# Mutating a minibinder against sirohydrochlorin cobaltochelatase

The target was sirohydrochlorin cobaltochelatase from Acidobacteriota.

Target sequence: MSVKTAIIVFAHGSSVESANEAVRSVTAAVAQSGGFGLVETAFLELASPDLPEAVARVAGKGAVHVIVAPYFLTLGIHLQRDLPRIIADILRRHPGLRIEVTEPLDGHPALRDIVLDRVKKALEC

Starting binder sequence: NNLSRAEIQEVRLSLQIARMMLRRYDRFLSEDAGAFSAAKRQKFREKREEYREKIEMYEEILAAAQ

Computed backbone of the complex, before any changes:
Amino acid sequence: MSVKTAIIVFAHGSSVESANEAVRSVTAAVAQSGGFGLVETAFLELASPDLPEAVARVAGKGAVHVIVAPYFLTLGIHLQRDLPRIIADILRRHPGLRIEVTEPLDGHPALRDIVLDRVKKALEC
Amino acid sequence: NNLSRAEIQEVRLSLQIARMMLRRYDRFLSEDAGAFSAAKRQKFREKREEYREKIEMYEEILAAAQ
């Protein structure tokens, strides 16, 4: 019997709404390409839902396992302190839930390839 | 020392984050070392030790909770 897993793409949030929509587009692409049926986008600040609300939404849809994927280059000092506290608070409200957090984007070799692709296209003009 | 499930998970995630940061500074001091001045490399060594100490602390907390 498969465990119902939800994916939450977790970003900082921005007052520039198109930045928030771009993150939501990444979430949709992850869902489609990865075959995930239960996905949400969450924001630390300035946009909804925040992480507790996003988790509540997917738990309400039957998720028992949540993977939080930080859409950050790195975790800054405040988030290094605050993310464990936020997760602990969520688990107090959802005692049967399992939550994992993946690494942020920095250090992934795809970033080099993306930058190189952008540079190569500029050189072709 | 009777940590709740949520408190144990908070420490586990803090440990995971500290390990991520240790790997980052290890990379800066090995594969990427040529990109940095001697002064920056010394700062990175200090940071690596800081995260190594955090890892030890979190591992001790989790071991005591078993």

Every structure, gain, loss and neutral result described here was computed rather than measured.

## 1. A6→E and Y51→T

Together, A6→E and Y51→T were predicted to impair binding. In the binder's first helix, A6 had rested against target A88 and R92, whereas glutamate lay against L91 and R92. In the second helix, the shorter threonine lost the tyrosine's hydrogen bond to target Q80. Either mutation could have been responsible, and the starting design remained the baseline.

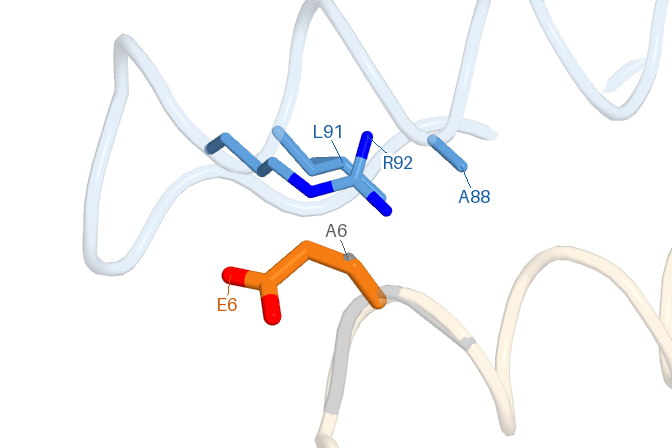
A6→E, with the old side chain in gray, the new one in orange, and target A88, L91 and R92 in blue. In every panel, a dashed line is a polar contact in that particular model; the text follows the consensus of the predictions, so the two can differ.

## 2. Q9→M

Q9→M was favored by the calculation and became the baseline. Glutamine had touched target L91 and hydrogen-bonded to the backbone of I99. Methionine gave up that bond but nestled among target I87, L91 and I99, while binder R5 also gained contact with L91. A flexible, nonpolar side chain probably suited this hydrophobic patch better than an amide did.

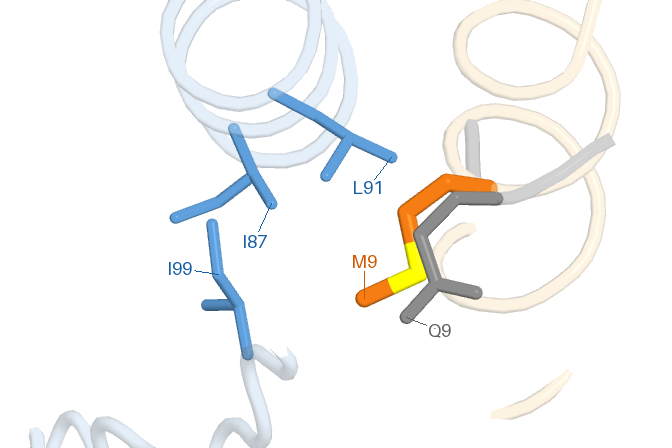
Q9→M beside target I87, L91 and I99.

## 3. E10→Y and M21→I

The variant carrying E10→Y and M21→I was a poorer predicted binder. Tyrosine still lay against target P84 and R85, but lost the glutamate's salt bridge to R85 and its contact with A88. Isoleucine, like methionine, touched target Q80, although binder Y51 lost its hydrogen bond there. Either polar loss might have mattered.

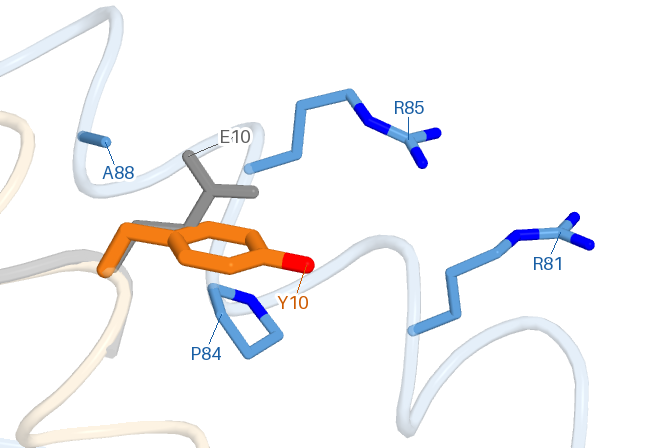
E10→Y with target R81, P84, R85 and A88.

## 4. R5→D

R5→D left predicted binding essentially unchanged and was not adopted. Arginine had leaned on target L91 and hydrogen-bonded to the backbone of P95 and L97, while aspartate only grazed L91. Those bonds apparently contributed little overall, perhaps because water could satisfy the same groups.

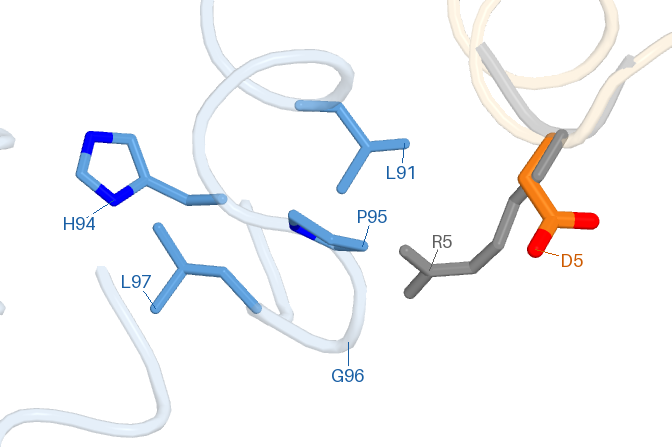
R5→D near target L91, P95 and L97.

## 5. Y51→R

With Y51→R, the modelled interface neither improved nor deteriorated appreciably, so the baseline kept its tyrosine. Both side chains hydrogen-bonded to target Q80. That shared interaction may explain why an aromatic residue and a charged one served about equally well.

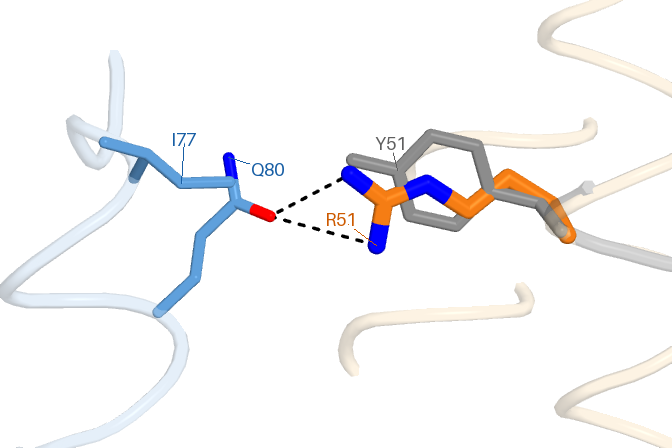
Y51→R alongside target I77 and Q80.

## 6. M20→I

M20→I was predicted to destabilize the complex. Methionine had stretched across target L75, E103 and P104, but isoleucine reached only E103, and binder R5 also slipped off target L91. Isoleucine is shorter and branches close to the backbone, so it probably could not cover the same surface despite being hydrophobic.

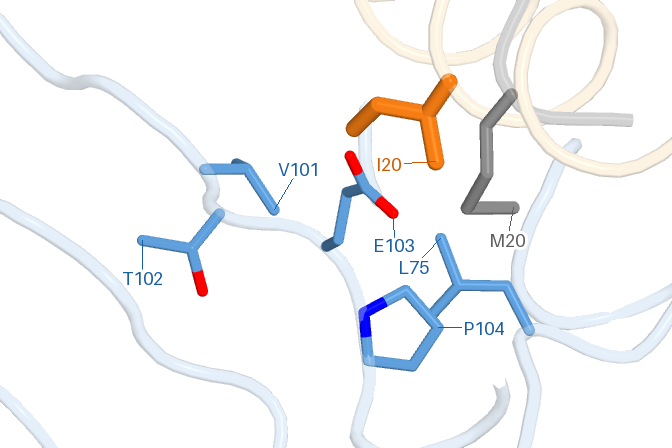
M20→I with target L75, E103 and P104.

## 7. I17→L and R23→L

Combining I17→L with R23→L was strongly disfavored by the calculation. L17 kept the isoleucine's target partners, L75, Q80 and P84, whereas L23 lost the arginine's salt bridge to target E103. Binder R5 also lost its packing against target L91. The missing charge pair was the most visible explanation, but a poorer fit of leucine at position 17 could not be excluded.

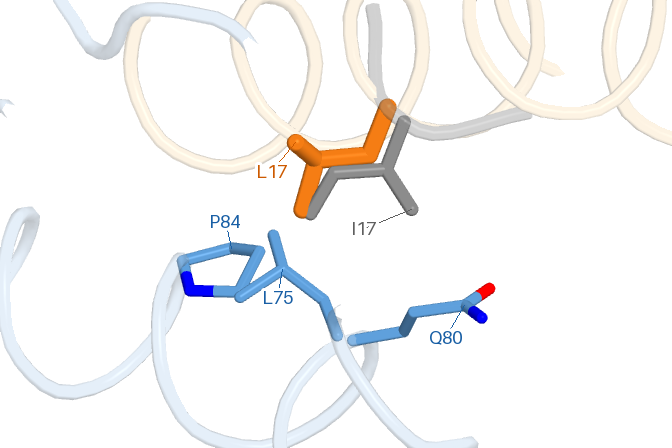
I17→L beside target L75, Q80 and P84.

## 8. R5→D and I55→M

R5→D, now paired with I55→M, was predicted to improve binding, and both entered the baseline. Aspartate again gave up the backbone hydrogen bonds to target P95 and L97. Position 55, in the binder's second helix, had no persistent target contact with either side chain. Since R5→D alone had been neutral, the comparison pointed to M55, by itself or with D5, but the contacts did not explain the gain.

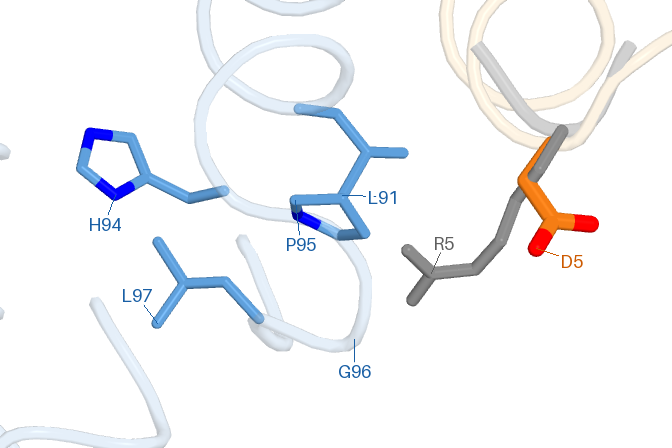
R5→D with target L91 and the stretch from H94 to L97.

## 9. A6→M

After A6→M, the modelled interface deteriorated sharply. Alanine had sat against target A88 and R92, while methionine met A88 and D89. Other contacts changed too: binder M9 left target I87, and binder M20 exchanged target P104 for V101 and T102. This suggested that extra bulk at a point of close approach had disturbed the seating of the whole helix.

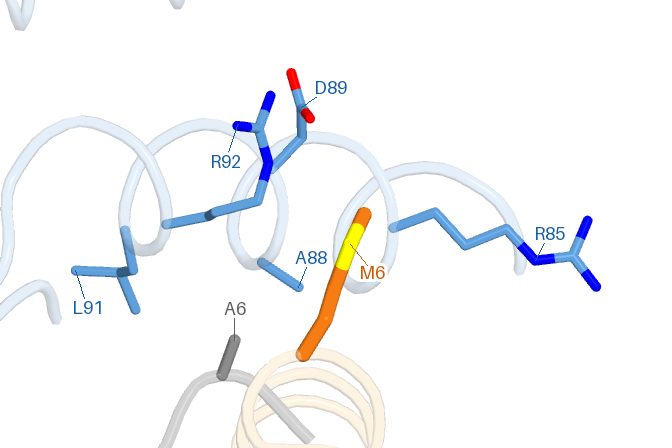
A6→M among target A88, D89 and R92.

## 10. I17→T

I17→T produced a much poorer predicted binder. Of the isoleucine's target partners, L75, Q80 and P84, threonine retained only Q80, and binder L13 lost contact with target L83. Threonine branches like isoleucine but is smaller and polar, so this site seemed to need a larger nonpolar surface.

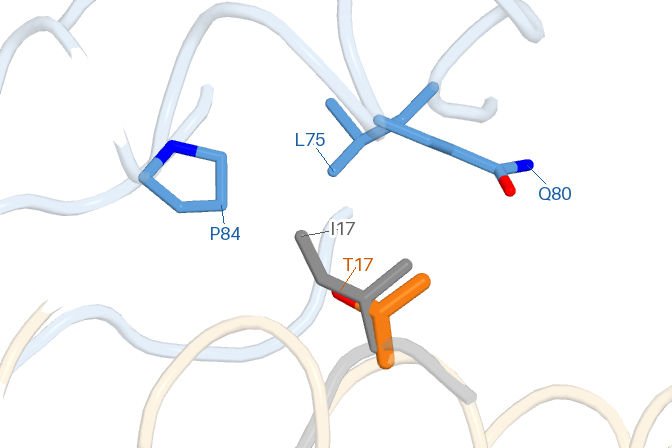
I17→T with target L75, Q80 and P84.

## 11. E7→K

The charge reversal E7→K was disfavored by the calculation. Glutamate had only brushed target R92, and lysine made no lasting contact with the target. Because charges act over a distance, even this marginal position may have exchanged a weak attraction to R92 for repulsion.

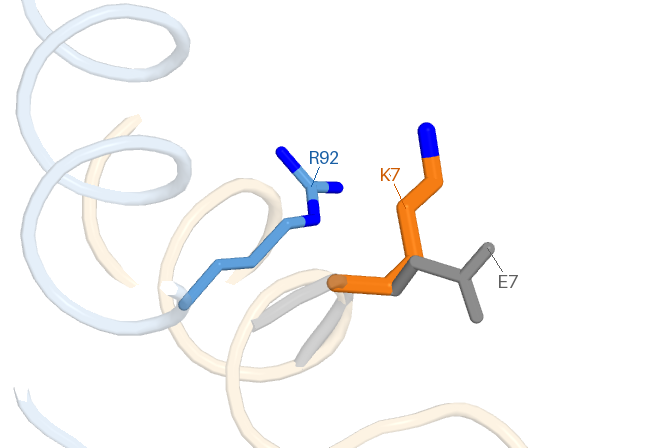
E7→K near target R92.

## 12. Q16→L and R27→D

Q16→L and R27→D together were predicted to impair binding severely. The leucine side chain could not reproduce the glutamine's hydrogen bond to the backbone of target V101 and scarcely reached that residue. Aspartate lost the arginine's salt bridge to target D106. This variant alone could not separate the two effects.

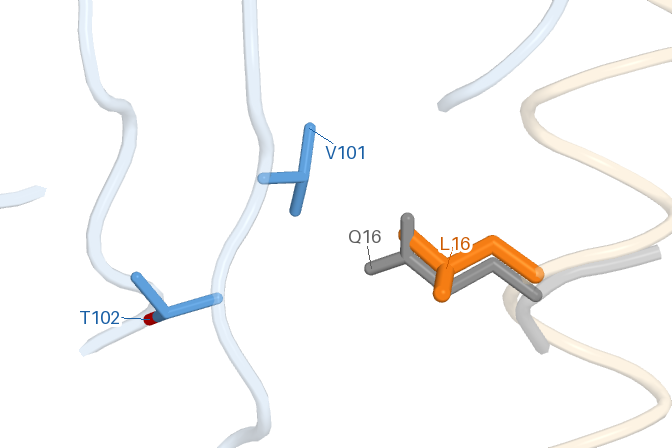
Q16→L beside target V101 and T102.

## 13. E7→D and R27→E

The pair E7→D and R27→E was predicted to stabilize the complex and was carried forward. D7 formed a salt bridge with target R92, and binder Y51 gained packing against target Q80. Meanwhile, position 27 lost its bridge to target D106, binder R24 its hydrogen bond to target T74, and binder L13 its contact with target L83.

The new bridge plausibly helped offset these losses, though neither mutation was tested alone. R27 evidently could be spared here, which cast more suspicion on Q16→L in the previous variant.

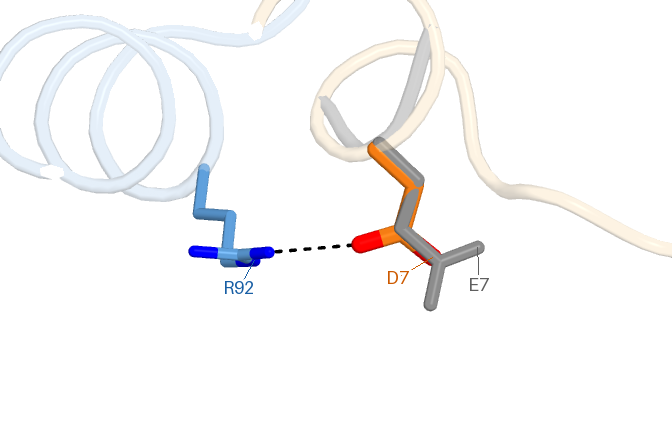
E7→D with target R92.

## 14. A6→H and D7→P

Introducing A6→H and D7→P made the modelled interface deteriorate greatly. Neither new residue stayed in contact with the target, removing the alanine's packing against target A88, L91 and R92 and the aspartate's bridge to R92. Binder M9 and M20 also lost target I87 and P104, respectively. Histidine may have been too bulky, and proline, which lacks a backbone amide hydrogen, may have disturbed the helix.

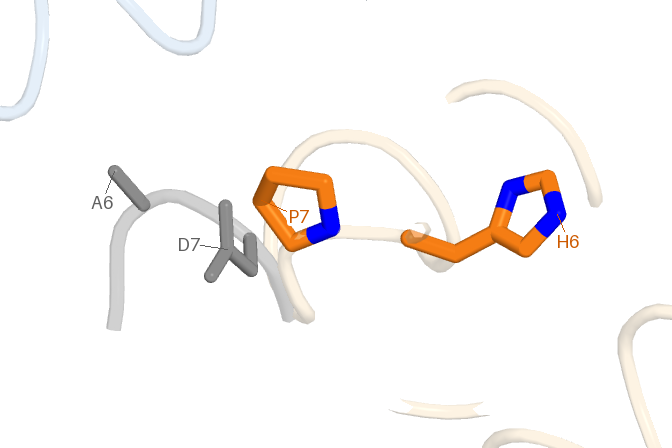
A6→H and D7→P, with the old binder superimposed on the new pose and no target residue near enough to draw.

## 15. D7→Y

D7→Y gave a poorer predicted binder. The salt bridge to target R92 was replaced by a glancing contact from the uncharged tyrosine. Together with the earlier lysine result, this supported a preference for negative charge at binder position 7.

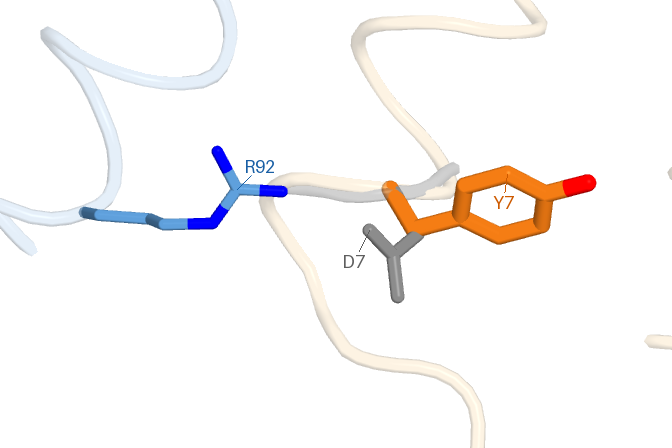
D7→Y next to target R92.

## 16. L13→V and R24→E

L13→V with R24→E was predicted to destabilize the complex substantially. Valine kept target P84 and I87 but no longer reached V101. At position 24, a salt bridge to target D106 gave way to neighboring negative charges. Binder S14 and M20 gained contact with target P84 and L75, respectively, while binder Y51 lost its packing against Q80. Reduced hydrophobic coverage and repulsion were both plausible causes.

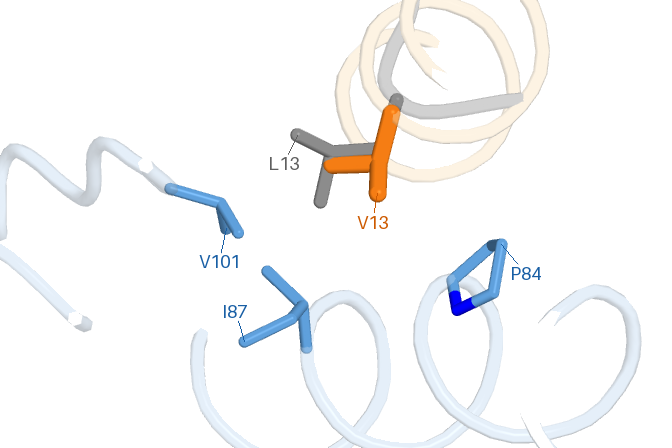
L13→V among target P84, I87 and V101.

## 17. M9→L and I17→R

The combination of M9→L and I17→R was heavily disfavored by the calculation, and the binder shifted on the target. R17 abandoned target L75, Q80 and P84 for a salt bridge with D106, while position 9 moved from target I87 and L91 to P84 and I87. Binder A6 moved to target P84 and R85, and D7 switched its bridge from R92 to R85. Placing a charge at a largely nonpolar site may have driven the shift, though M9→L could have contributed.

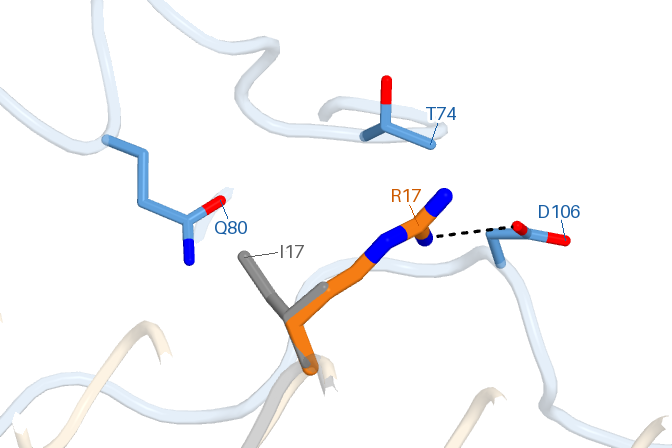
I17→R with target T74, Q80 and D106, the old binder superimposed on the new pose.

## 18. M20→F

With M20→F, the modelled interface improved, and the mutation was kept. Phenylalanine lay against target E103 and P104, as methionine had, and binder R24 gained contact with target G107. A broad, rigid ring may have covered this loop more effectively, consistent with the poorer result for the shorter isoleucine.

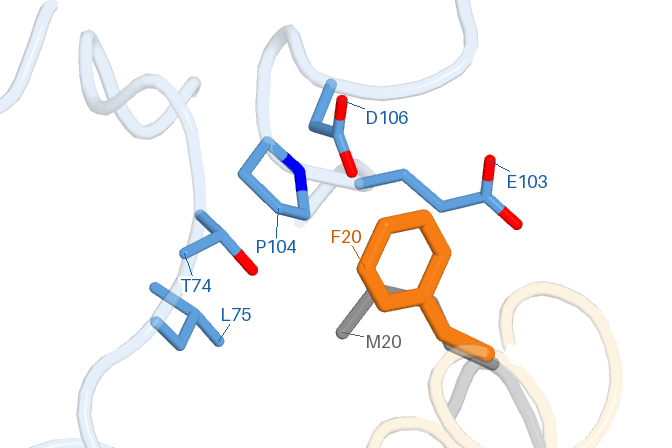
M20→F with target T74, L75, E103, P104 and D106.

## The final design and what the target favored

The last variant was the best overall and a far better predicted binder than the starting design. It carried R5→D, E7→D, Q9→M, M20→F, R27→E and I55→M.

Final binder sequence: NNLSDADIMEVRLSLQIARFMLRRYDEFLSEDAGAFSAAKRQKFREKREEYREKMEMYEEILAAAQ

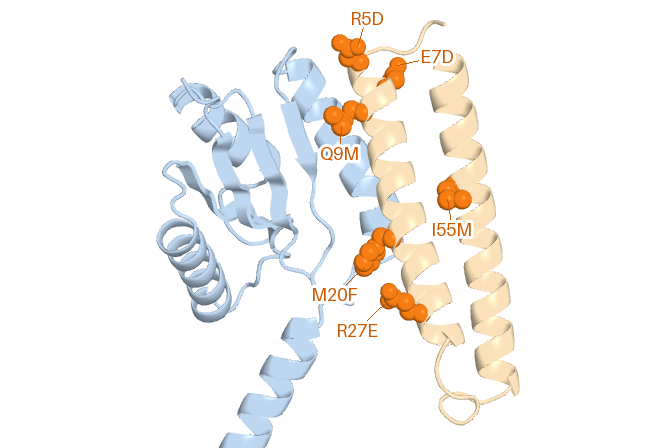
The final complex, with the target in pale blue, the binder in pale orange, and side chains that differ from the start as orange spheres.

The predictions favored a nonpolar stripe along the binder's first helix, with each side chain sized to its site. This meant a small alanine at position 6 against target A88 and R92, methionine at 9 against I87 and L91, isoleucine at 17 against L75, Q80 and P84, and phenylalanine at 20 against E103 and P104. Binder L13 filled the middle, spanning target P84, I87 and V101.

Around that stripe, the calculation favored complementary charges: binder D7 and E10 facing target R92 and R85, and binder R23 and R24 facing target E103 and D106. Binder Q16 hydrogen-bonded to the target's V101 backbone, and either tyrosine or arginine at binder position 51 could bond to target Q80. The evidence for positions 10, 13, 16, 23 and 24 was less direct, since each was mutated only alongside another.

The predictions argued against bulk at binder position 6, a polar or charged residue at 17, a shorter branched residue at 20, and loss of the negative charge at 7. More tentatively, they argued against shortening L13 or removing the polar interactions of E10, Q16, R23 and R24, whereas those of R5 and R27, at the ends of the binding helix, appeared dispensable.